Substitutions in a nanobody designed against an SCP2 domain-containing protein

The target was an SCP2 domain-containing protein from Paracoccaceae, or possibly one domain of it. The site spanned helices, strands and loops, and mixed basic side chains with hydrophobic ones.

Target sequence: MQVDATKDFKRSREKVLAKFRSPERIEEVLRRMSIEATRIAEPPQPAWDCAIHWRDAPRNFRAVMTETVPHETIVLNITSDLATIVITCEFYDLPDDGCQVNATADITAKSMMMTMALQSMRLVKGKASDRLKRMITLIGQP

Starting nanobody (VHH) sequence: DVQLQESGGGLVQAGGSLRLSCAASGSILDFAIMGWWRQAPGKEREFVARIGFFGGTDLADSVKGRFTISIDSAENTLALQMNRLKPEDTAVYYCFAKSLGSYWGQGTQVTVSS

A model of the two together, with the target as the first chain:
């Protein structure tokens, strides 16, 4: 399952990247969006142990952030026993010293049971896309 | 501090429809779970419907096929569409939101007459 979001900023690509590289900003935004996060590794490859409430139960996962293409691409690898989520953020220059962030989240189930659960969530792409856009907006803003 | 305000309740004939809305003071996109619970007189509060972290929906068996839960991100509201209402659906309906903490609305009365 794939979810996409795009956000245009009236700030330079370097200023937006600086926010995405900040573990403190990432943690602030995760907490705001109801994701518990404990940092377990420092830059250049920060990582967190995280928890969410999903389907009436807490679910734990690990996130690792890597700048896979310097100044252009940041990837967040999210792993749990149920699924893998890879969020790829691409940073593009816009006119008037702006920046566009394209975020793509690829969700891969680790079991047939989880595959069926993902298919049963018909509205997932709509809310999930809106949440992804909210997340990149909150990270990249001043 | 999150405030939730329900609207859309009222009196309706059996077989009719109502649409409940819940407005939130903060962004509804920040909550892990949003949903509806109800409480009939003399009974415990019971689950009706919820939208989870990724937007998947769960409904109580008693309302499946009749009720639909949705989020309007542009209006920042949660909705419950209630069709083919029965007298046993009579209750106070509460909006619920969960982030790291839990929040409840004040409730809106739904009364279904036969």

All structures and binding effects were computed, and none was tested experimentally. Residues were numbered sequentially along each chain, without an antibody numbering scheme. Each round made one substitution in the parent, the best design so far, which was replaced only when a variant outperformed it.

Round 1. L29K, in CDR1, was strongly disfavored by the calculation. Leu29 had lain against target Asp130, Arg131 and Arg134, with a backbone hydrogen bond to Arg131. The variant could not be placed reliably, perhaps because lysine brought a positive charge beside the arginines.

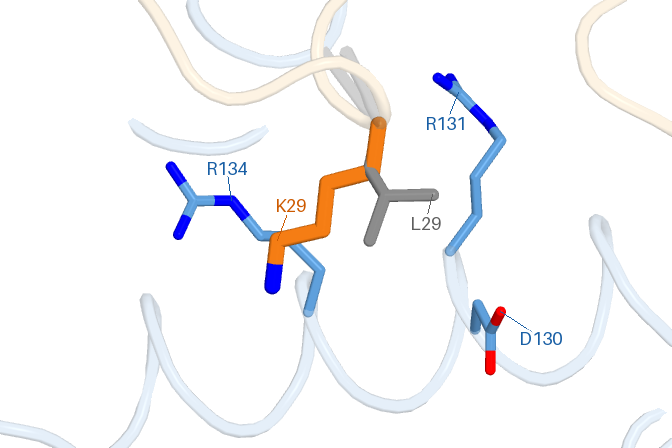
L29K overlaid on the parent pose, with the old side chain gray, the new one orange, and target Asp130, Arg131 and Arg134 blue. Each close-up shows one of several predicted models, with close polar atoms joined by dashes; the text counts only contacts that most of the models share.

Round 2. D30E, in CDR1, greatly reduced predicted binding. Asp30 had formed salt bridges with target Arg32 and Arg134 and a backbone hydrogen bond to Ser34. Glutamate kept the charge but gave no dependable complex, suggesting that the reach of the carboxylate mattered.

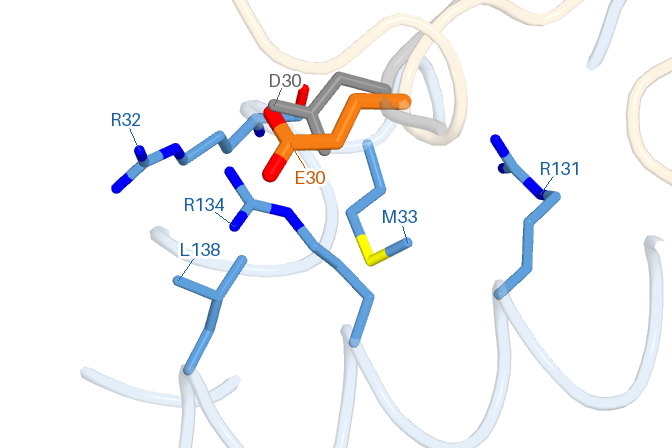
D30E overlaid on the parent pose, near target Arg32 and Arg134.

Round 3. For S27A, in CDR1, the predicted effect was strongly negative. Ser27 had only grazed target Arg134, yet removing its hydroxyl left the binding mode uncertain. The contacts did not explain this result.

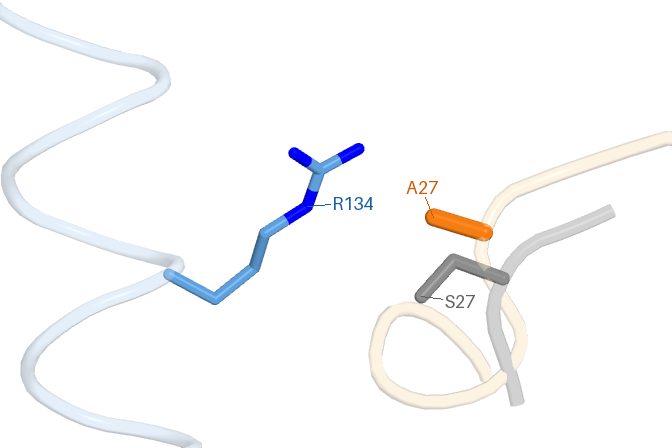
S27A beside target Arg134.

Round 4. F53D, in CDR2, was expected to reduce affinity sharply. Phe53 had rested on target Ile35, Ile52 and Arg131. No convincing pose emerged with aspartate, plausibly because a small, charged group suited the isoleucine surface poorly.

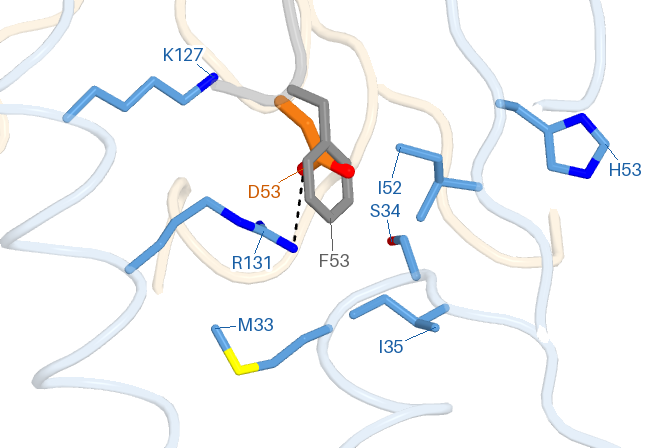
F53D with target Ile35, Ile52 and Arg131.

Round 5. The calculation heavily disfavored G52R, in CDR2. Gly52 had made a backbone hydrogen bond to target Lys127, whereas the variant had no settled orientation. Arginine may have been too bulky for a position that previously had no side chain.

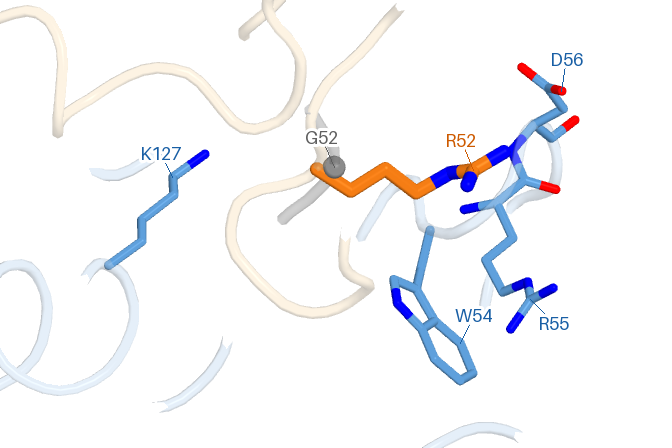
G52R overlaid on the parent pose, near target Trp54, Arg55 and Lys127.

Round 6. With G56R, in CDR2, predicted binding was much reduced. Gly56 had lightly contacted target Met121 and Val124. The variant's contacts could not be assigned, but a long, cationic side chain may have fitted poorly beside this nonpolar patch of a basic site.

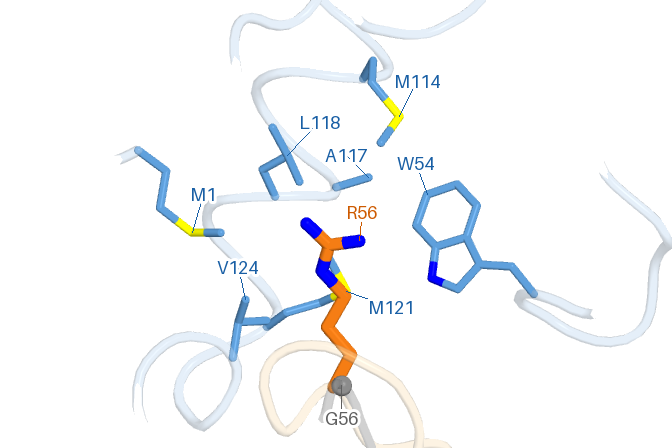
G56R overlaid on the parent pose, near target Trp54, Met121 and Val124.

Round 7. F31S, in CDR1, had a large negative predicted effect. Phe31 had made a backbone hydrogen bond to target Arg131, which serine could in principle retain. The lack of a reliable pose hinted that the ring supported the loop's shape.

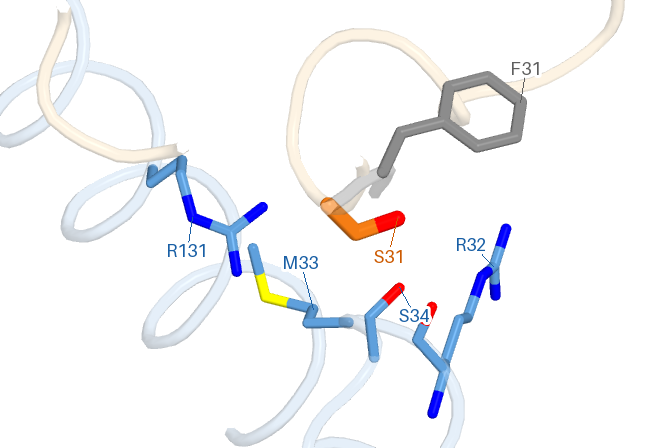
F31S overlaid on the parent pose, near target Ser34 and Arg131.

Round 8. D30T was expected to reduce affinity greatly. Threonine lacked the charge that had paired Asp30 with target Arg32 and Arg134, a likely reason why no well-defined complex was obtained.

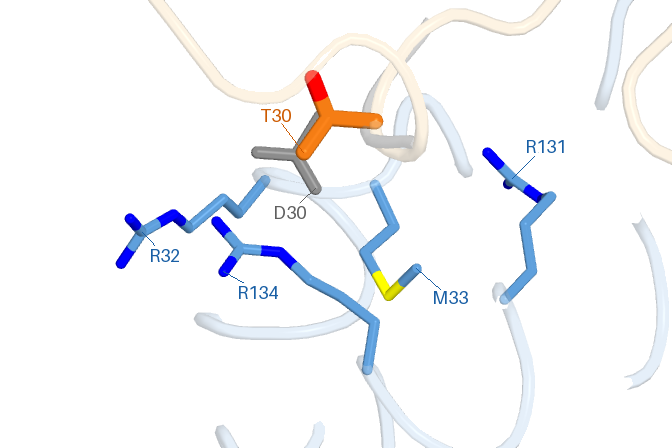
D30T overlaid on the parent pose, near target Arg32 and Arg134.

Round 9. Predicted binding was sharply reduced by L29Y. Leucine's packing against target Asp130, Arg131 and Arg134 gave way to an uncertain arrangement. Since neutral tyrosine fared poorly, as lysine had, leucine's size and aliphatic shape probably mattered beyond any question of charge.

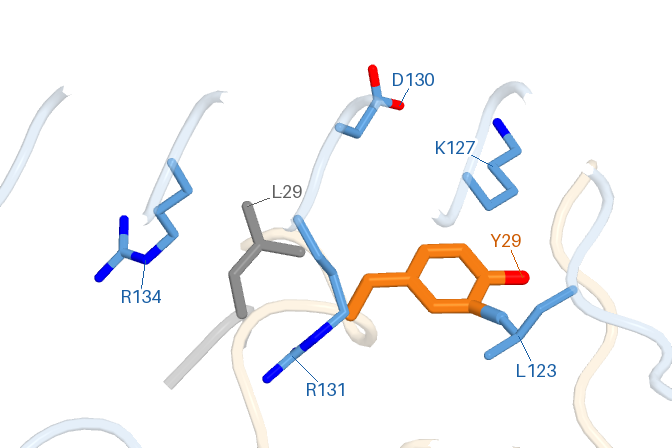
L29Y with target Asp130, Arg131 and Arg134.

Round 10. L100S, in CDR3, was strongly disfavored by the calculation. Leu100 had leaned on target Arg31, Ser34 and Glu36, and the variant could not be positioned with confidence. Even polar residues offer carbon atoms for packing, and serine may have been too short to reach them.

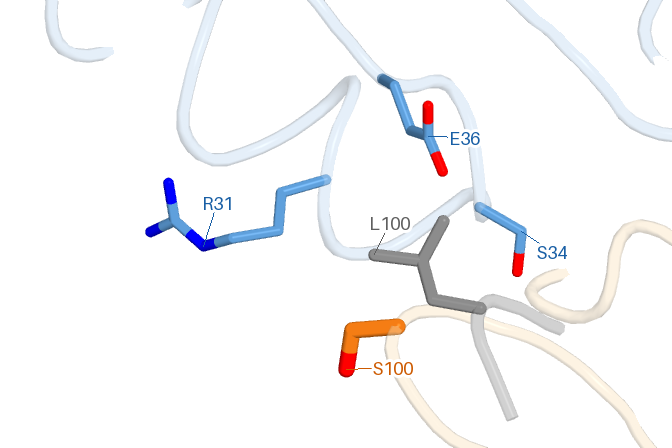
L100S with target Arg31, Ser34 and Glu36.

Round 11. F53W, in CDR2, improved predicted binding. Tryptophan kept phenylalanine's contacts with target Ile35, Ile52 and Arg131 and extended them to Met33 and Met135. It also hydrogen-bonded to the Met33 main chain and gained a backbone hydrogen bond to Arg131. The larger indole, with its NH donor, apparently filled this hydrophobic patch better. Elsewhere, binder Ile33 and Arg50 gained packing against target Trp54, although Arg50 also approached the like-charged target Arg55. This variant became the parent.

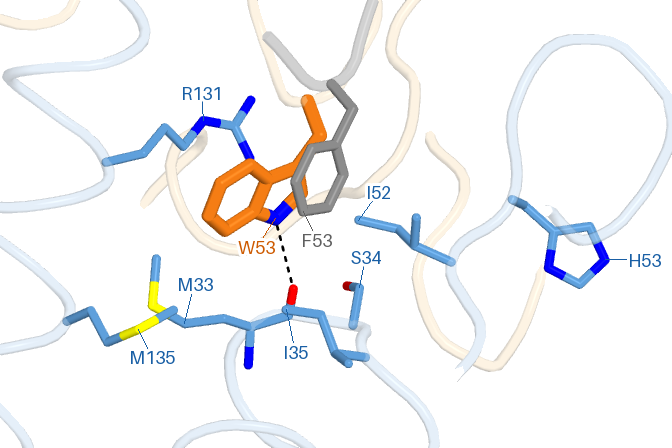
F53W with target Met33, Ile35, Ile52, Arg131 and Met135.

Round 12. The predicted effect of K98Q, in CDR3, was strongly negative. Lys98 had lain against target His53, while glutamine yielded no trustworthy pose. Either the shorter chain or the lost charge could have been responsible.

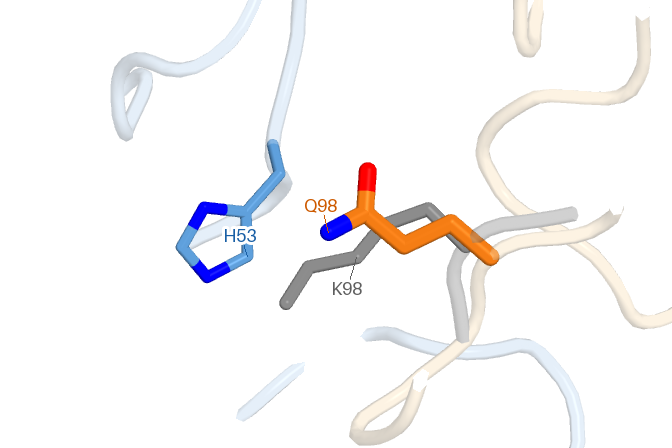
K98Q beside target His53.

Round 13. D30G was heavily disfavored by the calculation. Glycine could not form the salt bridges to target Arg32 and Arg134, and the complex was poorly defined. Together with D30E and D30T, this suggested a need for both the charge and the length of aspartate.

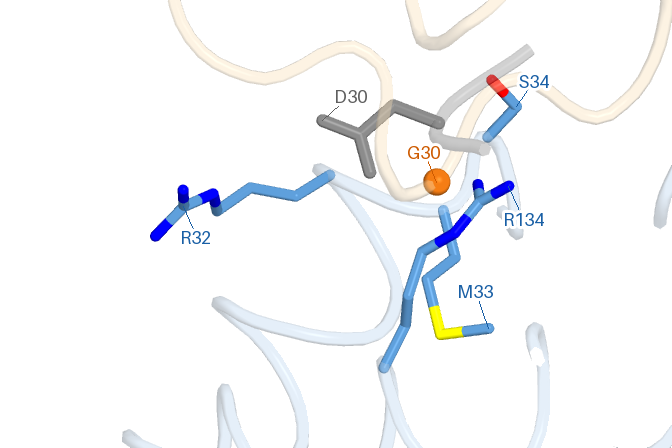
D30G with target Arg32, Ser34 and Arg134.

Round 14. G55S, in CDR2, was expected to reduce affinity substantially. Gly55 had only brushed target Val124 and Lys127, too little to explain the variant's uncertain placement. The loop may have needed a backbone conformation most accessible to glycine.

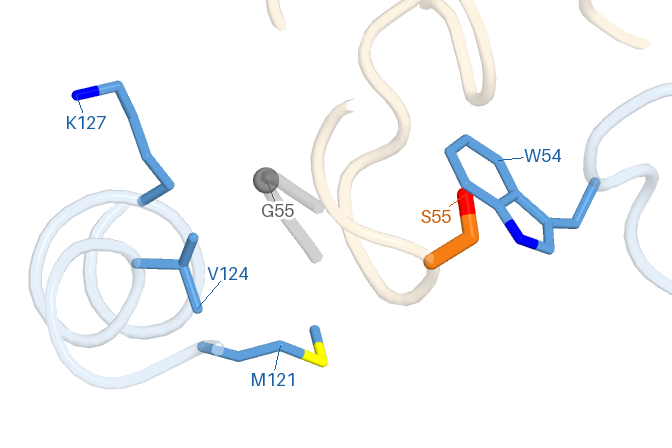
G55S overlaid on the parent pose, near target Val124 and Lys127.

Round 15. With A32I, in CDR1, predicted binding was greatly reduced. Ala32 had sat against target Ile52, and no credible pose was found after the change. A branched side chain possibly overfilled a space suited to a methyl group.

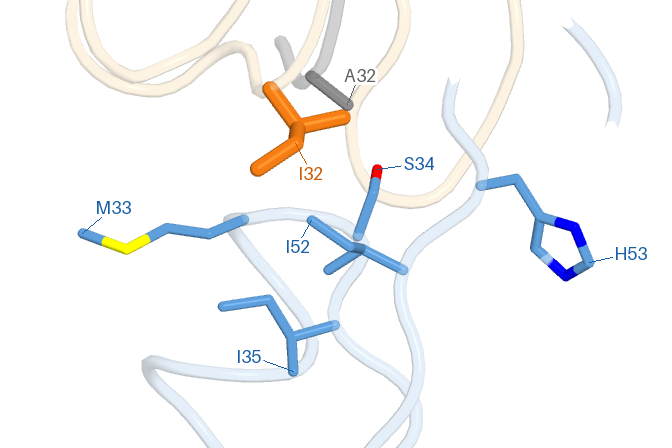
A32I with target Ile35, Ile52 and His53.

Round 16. The calculation strongly disfavored S99Q, in CDR3. Ser99 had made only marginal contact with target Ser34, and the variant's binding mode was unresolved. The contacts offered no clear cause.

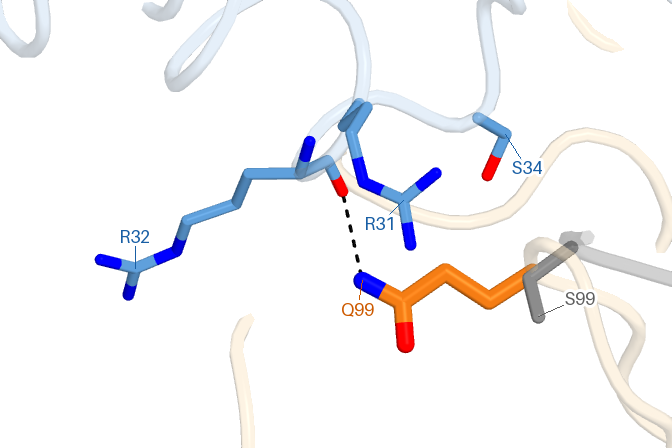
S99Q with target Arg31, Arg32 and Ser34.

Round 17. G56D, in CDR2, was expected to enhance affinity greatly. Glycine had scarcely reached target Trp54, Met121 and Val124, whereas aspartate hydrogen-bonded to Trp54 and packed against it and Ala117. A short acceptor able to meet the indole NH would explain the contrast with arginine. Binder Phe54 also gained contacts with target Ile107 and Met121, as did binder Asp30 with target Met33. In exchange, binder Leu29 no longer packed against target Arg131, nor binder Arg50 against target Trp54, and binder Trp53 lost its hydrogen bond to target Met33. The variant, now F53W+G56D, became the parent.

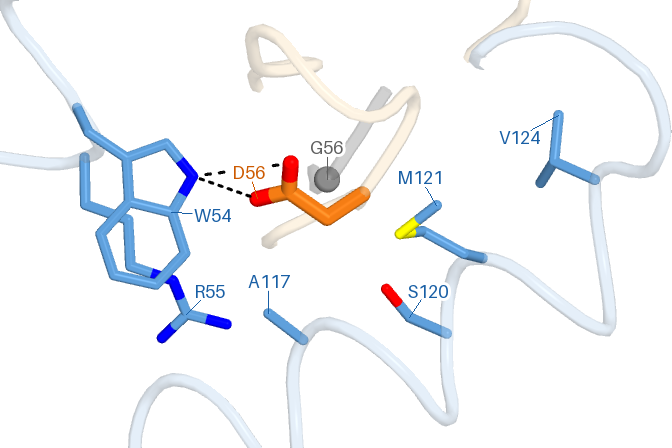
G56D with target Trp54, Ala117, Met121 and Val124.

Round 18. For G52A, in CDR2, the predicted effect was strongly negative. In this parent Gly52 only skimmed target Arg131, yet alanine gave no reliable complex. Taken with G52R, this suggested that the loop had little room for a side chain here or depended on glycine's flexibility.

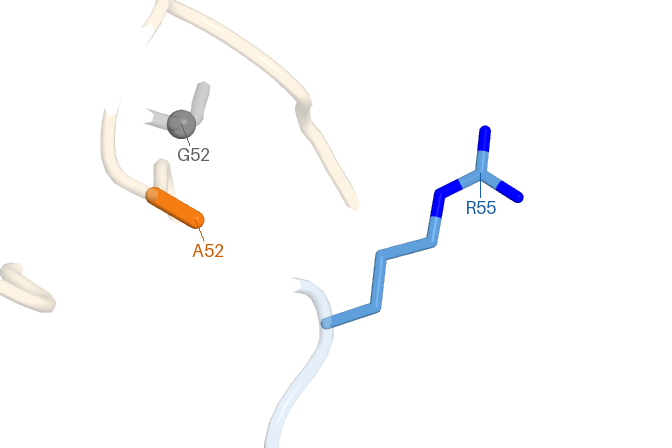
G52A beside target Arg55.

The best design overall was F53W+G56D, whose predicted binding was greatly improved over the start and whose interface was modeled with confidence.

Final sequence: DVQLQESGGGLVQAGGSLRLSCAASGSILDFAIMGWWRQAPGKEREFVARIGWFGDTDLADSVKGRFTISIDSAENTLALQMNRLKPEDTAVYYCFAKSLGSYWGQGTQVTVSS

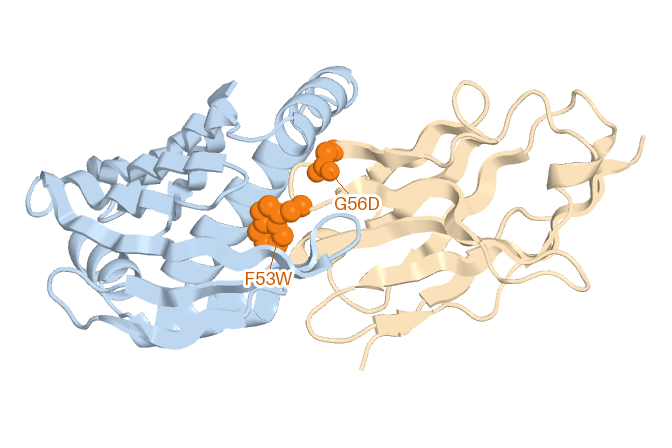
The final complex, with the target pale blue, the binder pale orange and the F53W+G56D side chains as orange spheres.

The predictions favored a binder that engaged the target's arginines through CDR1 and its hydrophobic surface through CDR2. In CDR1, they called for aspartate at position 30 to bridge target Arg32 and Arg134, together with aliphatic Leu29, aromatic Phe31 and small Ala32. In CDR2, they favored a large aromatic residue at position 53, against target Met33, Ile35, Ile52 and Met135, and a short hydrogen-bond acceptor, aspartate, at position 56 facing target Trp54. Binder Phe54 covered target Ile85, Ile107, Met114 and Met121, although it was never varied. In CDR3, the preferred residues were the long Lys98 against target His53 and the hydrophobic Leu100 against target Ser34 and Glu36.

The calculations argued against positive charge at binder positions 29 and 56, an acid at 53, and side chains in place of Gly52 or Gly55. Sparse contact did not make a position safe to change, since replacing Ser27 or Ser99 was also strongly disfavored. Added size was favored only where the new side chain appeared to match the neighboring target surface in both shape and chemistry.